Biochemist: This site mixes oily side chains with acidic and basic ones on a largely helical surface. How does a binder cover the hydrocarbon without burying a charge unpaired? The target is ribosomal protein uL29 from Myxococcota, and the binder is a nanobody, numbered sequentially along its chain.

Target: MKPEDIRGNTVEELAVLEGDLRRRLWKARFDNHTNQLDDTSTIQKLRRDLARVKTILTERRVEAANKE

Starting nanobody: QVQLQESGGGLVQAGGSLRLSCAASGRTIEDYVMGWFRQAPGKEREFVATILPTGVALYYTDSVKGRFTISRDNAKNTVYLQMNSLKPDDTAVYYCAATDDPLRSLREPEGYDYWGQGTQVTVSS

This is the structural model for those sequences.
């Protein structure tokens, strides 16, 4: 098991994960705006997870470009 | 803490279908990644499928693609595995697993924090 386990995903799998995190973040922000969010740390966690996924996706784009 | 309980296993003839259920208690699973694993006699526990919190299936092991479907109903706090076109090679104890960290190795048992006790599926020829 590697410290950065997420790196074992394909670009397609990472995109699916990004989409799930974006939907969950939108819902958490909506719930917070309407005073329905129980755990206010939820937004911070989702933002951090999303940032990590986006970082890996950017690395994959750079790797693909360097092959040209 | 999340407690998981599988059900729906049994004996079925090859070509048949079963639907496994995994009922969760202790906490709601709406923010949890859920997965199914299986262990045949004399073999290591192997990955079957993973589903993300919003209900999108993320992974299936190659040997079950097109035959098994993972799904979830967060209102019922339950995850399902629909198993179609069953083969004798699908015979195993099936385990439900959960983690709230989608960035872990979700195809490995080490990626999950909570486990059920398993349900036996036996596929006869």
């Amino acid at each position: 098991m590697k410290p950065e386990d997420i790196r074992g995903n394909t670009v397609e799998e990472l995109a699916v994960l990004e989409g799930d995190l974006r939907r969950r973040l939108w819902k958490a922000r909506f719930d917070n705006h309407t005073n329905q969010l129980d755990d206010t740390s939820t937004i911070q966690k989702l933002r951090r997870d999303l940032a990590r996924v986006k970082t890996i996706l950017t690395e994959r784009r750079v790797e693909a470009a360097n092959k040209e | 803490q999340v407690q998981l309980q599988e059900s729906g296993g049994g004996l079925v003839q090859a070509g048949g279908s079963l639907r496994l259920s995994c009922a969760a208690s202790g906490r709601t699973i709406e923010d949890y990644v859920m997965g199914w694993f299986r262990q045949a006699p004399g073999k290591e526990r192997e990955f079957v499928a993973t589903i993300l919190p919003t209900g999108v299936a993320l992974y299936y092991t190659d040997s079950v693609k097109g035959r098994f479907t993972i799904s979830r109903d967060n209102a019922k706090n339950t995850v399902y595995l629909q198993m179609n076109s069953l083969k004798p090679d699908d015979t195993a104890v099936y385990y439900c697993a959960a983690t709230d960290d989608p960035l872990r190795s979700l195809r490995e048992p080490e990626g999950y924090d909570y486990w059920g006790q398993g349900t036996q599926v036996t596929v006869s020829s």

Structural biologist: Every structure and outcome here is computed, not measured. Each variant is built on the running best and compared with it.

Biochemist: Take L103I, in the nanobody's CDR3. Leu103 rests against the target's Ile6, Asp49 and Arg52, and its backbone hydrogen-bonds to that of Ile6.

Structural biologist: It ranks far worse, with no reliable binding pose. Isoleucine is just as oily but branches nearer the backbone, so shape probably matters here.

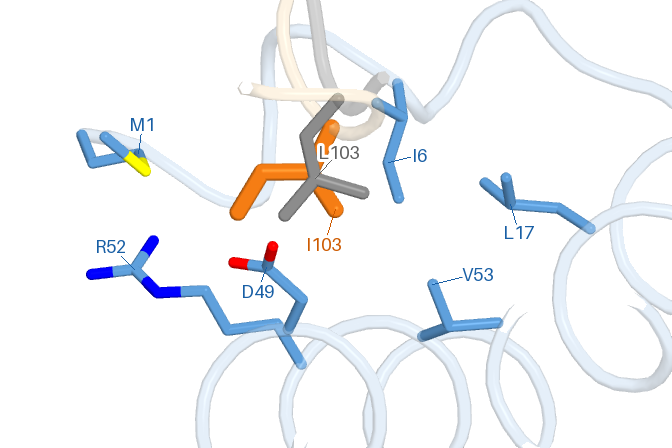
L103I near target Ile6, Asp49 and Arg52, with the old side chain gray, the new one orange and target residues blue. Only one of the repeated predictions is pictured each time, with dashes for its possible hydrogen bonds; the text goes by what most predictions agree on, which may be fewer bonds.

Biochemist: What about L52F/L58Q/L103G? Besides Leu103, that changes two CDR2 leucines: Leu52 touches the target's Val16, Leu17 and Asp20, and Leu58 touches its Glu13 and Val16.

Structural biologist: This is predicted to be strongly deleterious, and the complex is uncertain. Three hydrophobic contact residues change together, so I can't apportion the blame.

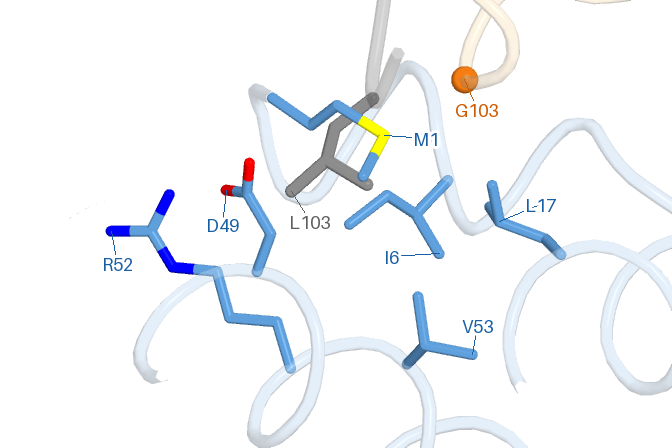
L103G with target Ile6, Leu17, Asp49 and Arg52.

Biochemist: And L103D, putting an acid where leucine meets the target's Ile6 and Asp49?

Structural biologist: It is expected to hurt badly. No dependable pose emerges, but a carboxylate there would plausibly shed water only to face hydrocarbon and another negative charge.

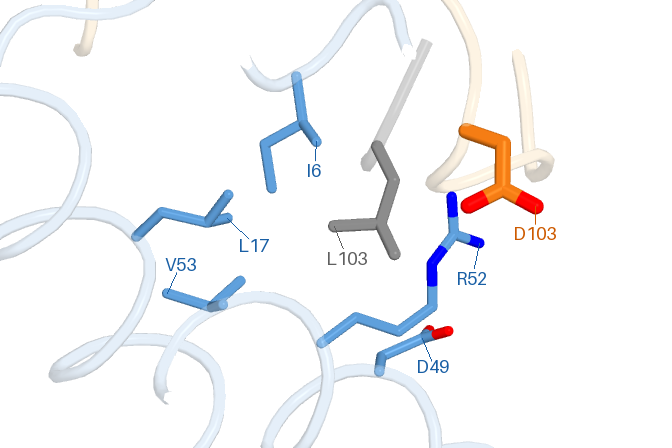
L103D laid onto the earlier design's pose, near target Ile6, Asp49 and Arg52.

Biochemist: Y59L is in CDR2. Tyr59 hydrogen-bonds to the target's Asn9 and lies against both Asn9 and Glu13.

Structural biologist: The modelled interaction gets stronger, and this becomes the running best. Leu59 keeps the Glu13 contact and lets go of Asn9. Perhaps that hydrogen bond gains little over bonding to water, though the contacts don't explain the improvement.

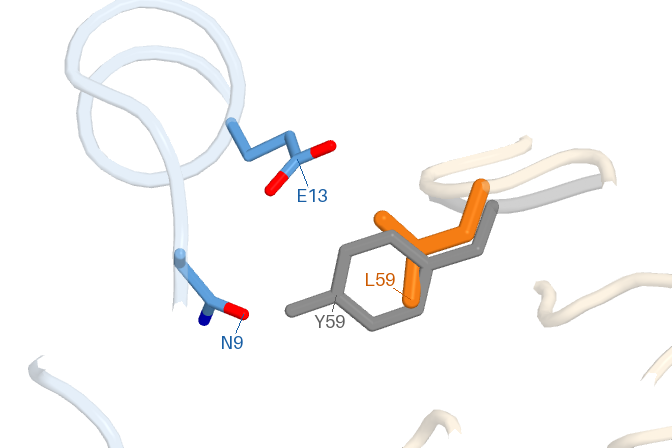
Y59L beside target Asn9 and Glu13.

Biochemist: How does D31S/L52I fare? Asp31, in CDR1, forms a salt bridge with the target's Arg24, while Leu52 covers Val16, Leu17 and Asp20.

Structural biologist: It ranks much worse, and the nanobody can't be placed with confidence. The lost charge pair, the altered branching or both could be responsible.

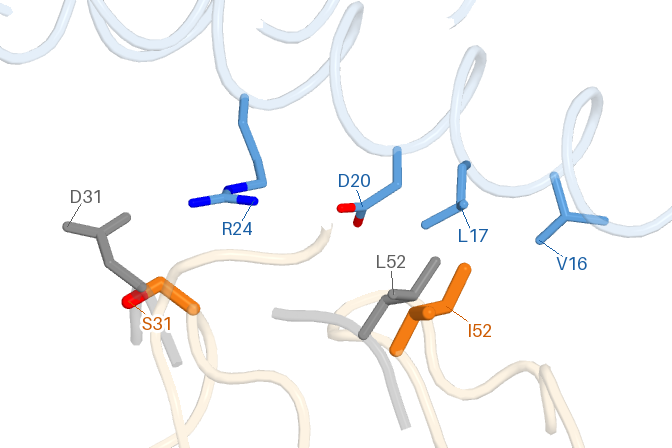
D31S/L52I with target Val16, Leu17, Asp20 and Arg24.

Biochemist: Then V56P, in CDR2, where valine touches the target's Val16?

Structural biologist: That is predicted to be neutral, so it isn't kept. Pro56 still touches Val16, and the binder's Thr54 gains a hydrogen bond to the target's Arg23. Proline's ring seems an adequate substitute for valine.

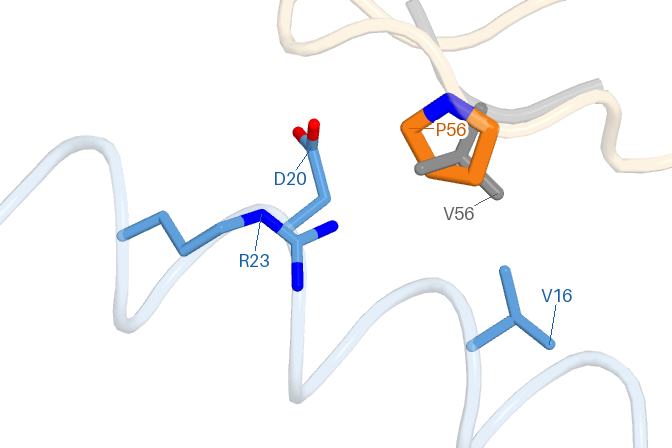
V56P near target Val16, Asp20 and Arg23.

Biochemist: Consider L52P/L103H, replacing the leucine over the target's Val16 and Leu17 and the one against its Ile6.

Structural biologist: The modelled interaction gets much weaker, with no trustworthy pose. Proline constrains the backbone and histidine brings a polar ring to an oily spot; either might spoil the fit.

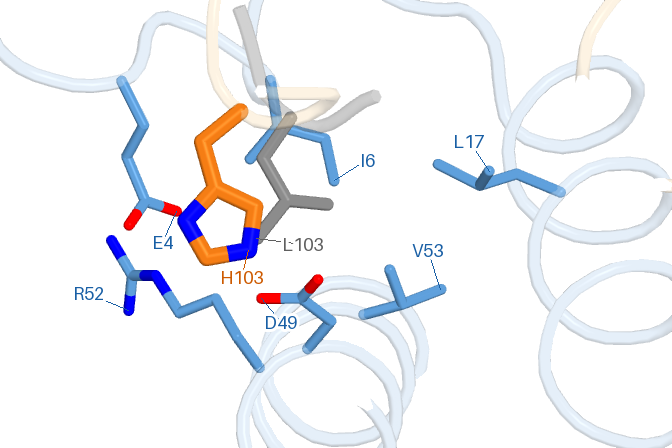
L103H laid onto the earlier design's pose, near target Ile6, Leu17 and Asp49.

Biochemist: P53S/V56I/L58F lies entirely in CDR2. Pro53 contacts the target's Arg24, Val56 its Val16, and Leu58 both Glu13 and Val16.

Structural biologist: The combination is expected to hurt severely, and its placement is unresolved. Serine may loosen the loop, or two larger side chains may crowd Val16, but this variant can't separate those ideas.

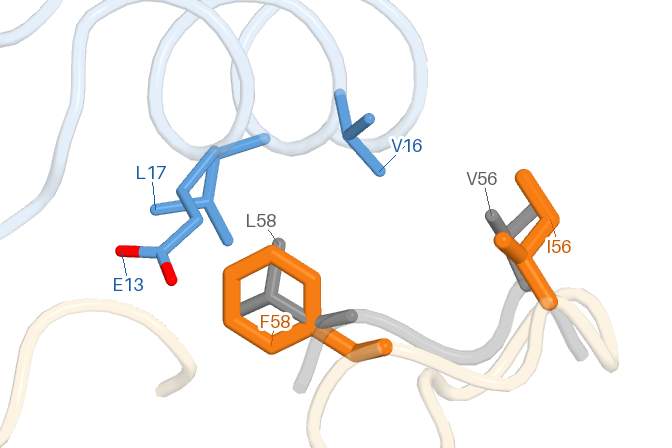
V56I and L58F with target Glu13, Val16 and Leu17.

Biochemist: What does L103I do with Leu59 present? Leu103 still contacts the target's Ile6, Asp49 and Arg52.

Structural biologist: Again it ranks far worse. This time there is a pose: Ile103 touches those same residues plus Met1, but lacks the backbone hydrogen bond to Ile6. Similar neighbors apparently don't guarantee a similar fit.

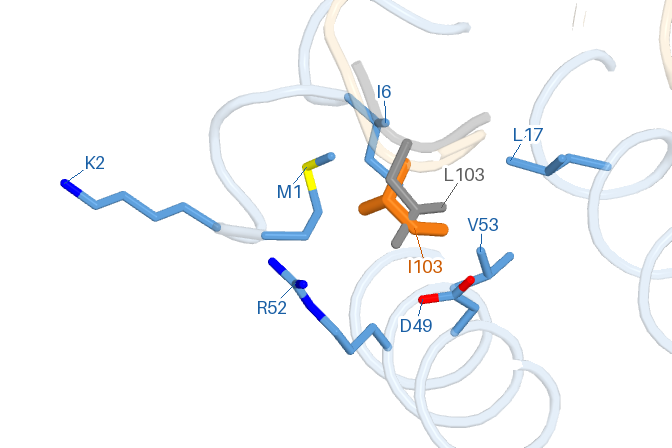
L103I among target Met1, Ile6, Asp49 and Arg52.

Biochemist: And L103G alone, removing the side chain from against those target residues?

Structural biologist: It is predicted to be highly deleterious, leaving no credible pose. Glycine can still make backbone hydrogen bonds, so the likely costs are lost packing and a floppier loop.

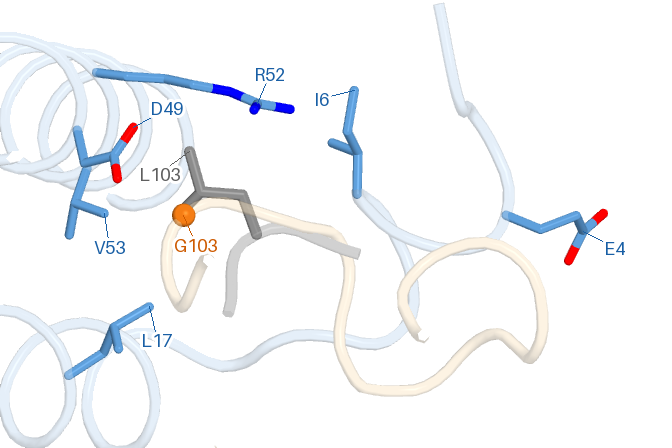
L103G near target Ile6, Leu17, Asp49 and Val53.

Biochemist: What about L52F by itself, where leucine meets the target's Val16, Leu17 and Asp20?

Structural biologist: The modelled interaction weakens sharply, and the docking is uncertain. Phenylalanine is hydrophobic too, so I suspect its broad, rigid ring doesn't fit against this helix.

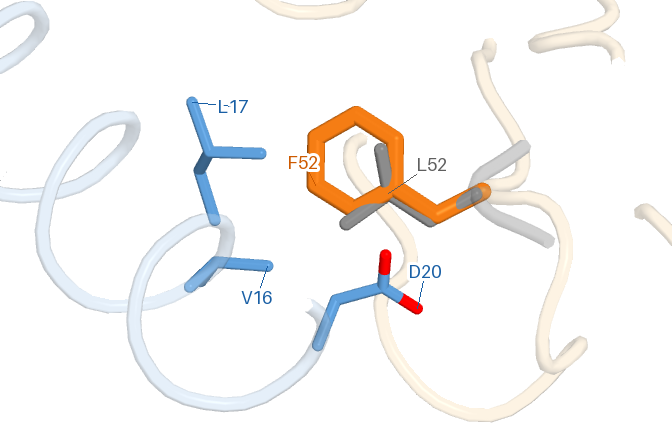
L52F facing target Val16, Leu17 and Asp20.

Biochemist: Now L58K/L103F/S105Y. Leu58 lies on the target's Glu13 and Val16, Leu103 against Ile6, Asp49 and Arg52, and Ser105, in CDR3, against Asp5.

Structural biologist: It ranks far worse, without a convincing pose. Lysine could in principle pair with Glu13, but two bulky rings arrive with it. Since other replacements of Leu103 fare badly alone, Phe103 is a suspect, though an unproven one.

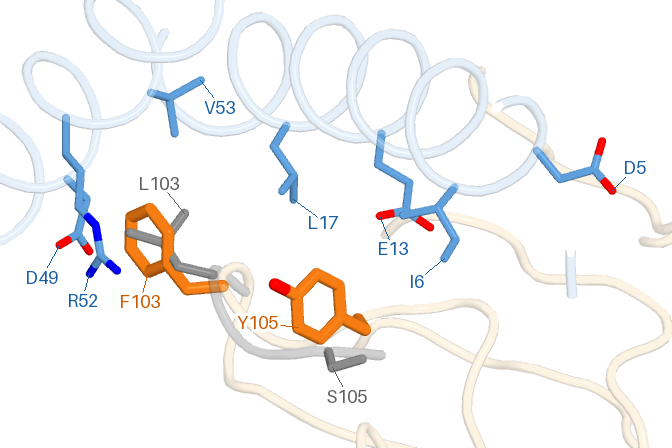
L103F and S105Y near target Asp5, Ile6 and Asp49.

Biochemist: And V56P/A57V/S105R? Val56 touches the target's Val16, Ala57 has no steady contact, and Ser105 touches Asp5.

Structural biologist: This is predicted to be beneficial, and all three substitutions enter the running best. Arg105 forms a salt bridge with Asp5 and hydrogen-bonds to the backbone of the target's Glu4. Pro56 stays on Val16, which Val57 only grazes. Thr54 again bonds to Arg23, while Leu103 loses its backbone bond to Ile6, so that bond seems dispensable. V56P alone is neutral, making the new charge pair an attractive explanation, but S105R isn't isolated.

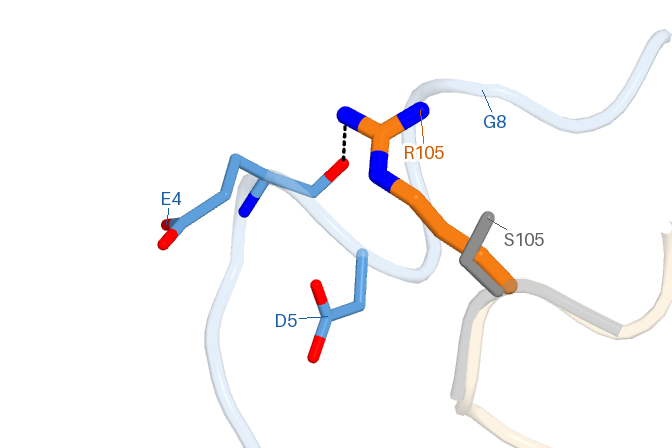
S105R beside target Glu4, Asp5 and Gly8.

Biochemist: What happens with V33A/D100S? Val33, in CDR1, has no lasting target contact, and Asp100, in CDR3, just brushes the target's Lys45.

Structural biologist: The pair ranks better and joins the running best. Neither new residue holds a contact, but others shift. Leu58 and Leu103 now reach the target's Leu17, and the binder's Arg107 hydrogen-bonds to the backbone of Gly8. Meanwhile Asp31 loses its salt bridge to Arg24, Pro102 leaves Leu17, and Leu103 leaves Arg52. The smaller side chains may let the loops settle differently, though I can't credit either alone.

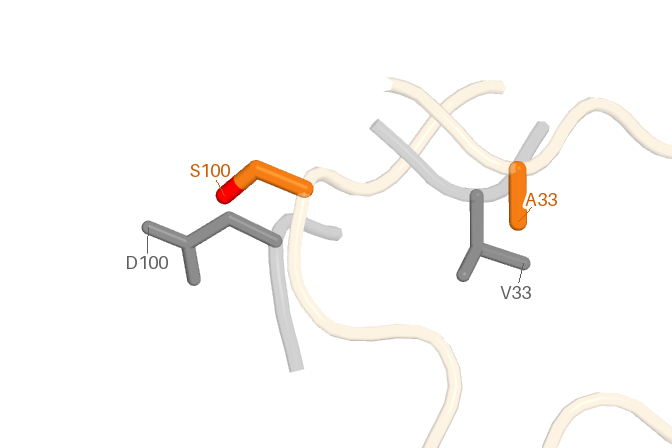
V33A and D100S, with no target residue close enough to be drawn.

Biochemist: How about P56E/R105P? Pro56 sits on the target's Val16, and Arg105 pairs with its Asp5.

Structural biologist: It is expected to hurt, so the running best stands. Glu56 leaves Val16 for a salt bridge with Arg23, while Pro105 touches Asp5 and Gly8 but has no charge to offer. The new ion pair apparently doesn't repay losing both the old one and a hydrophobic contact.

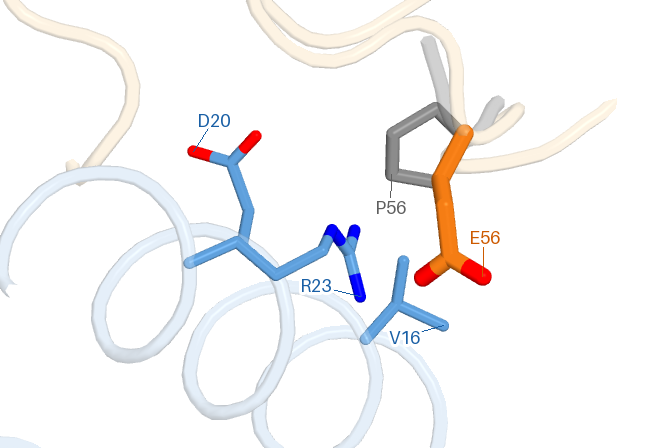
P56E near target Val16, Asp20 and Arg23.

Biochemist: And V57P/T99S/S100D? Val57 skims the target's Val16, while Thr99 and Ser100, in CDR3, make no steady contact.

Structural biologist: The modelled interaction gets much weaker. The substituted positions touch the target as little as before, yet Leu58 loses Leu17 and Arg107 loses Gly8. Both contacts appeared with V33A/D100S, which casts suspicion on restoring Asp100, but Pro57 or Ser99 could also reshape a loop.

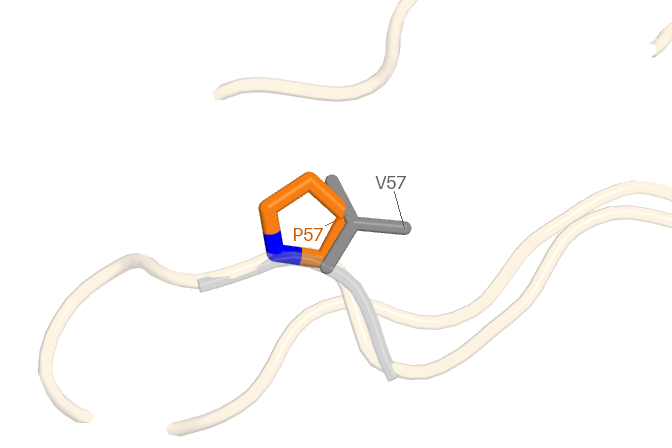
V57P, with no target residue near enough to be drawn.

Biochemist: Which design comes out best overall?

Structural biologist: The one carrying V33A/V56P/A57V/Y59L/D100S/S105R. It ranks far better than the start and has a confidently predicted interface.

Final nanobody: QVQLQESGGGLVQAGGSLRLSCAASGRTIEDYAMGWFRQAPGKEREFVATILPTGPVLLYTDSVKGRFTISRDNAKNTVYLQMNSLKPDDTAVYYCAATSDPLRRLREPEGYDYWGQGTQVTVSS

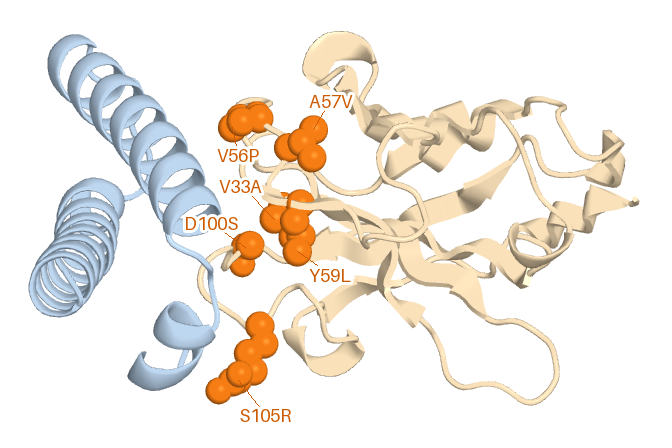
The whole final complex, with the target pale blue, the binder pale orange and side chains that differ from the start as orange spheres.

Biochemist: So what does this target want from a binder?

Structural biologist: The predictions favor well-fitted aliphatic side chains flanked by polar partners. Leu103 lies against the target's Met1, Ile6, Leu17, Asp49 and Val53. Leu52 and Leu58 cover its Val16 and Leu17, with proline or valine at binder position 56 also meeting Val16. At position 59, leucine against Glu13 is preferred to tyrosine.

Around these, the binder's Thr54 hydrogen-bonds to Asp20 and Arg23, and Pro53 rests on Arg24. Arg105 and Arg107 answer the target's acidic Asp5 and Glu13. Small residues at binder positions 33 and 100 are favored as a pair, probably through loop shape.

The predictions argue against replacing Leu103, even with isoleucine, and against phenylalanine at 52. Changes to Leu58 fare badly too, though they appear only in combinations. They also discourage giving up the Val16 contact and the Asp5 salt bridge together for a new charge pair with Arg23.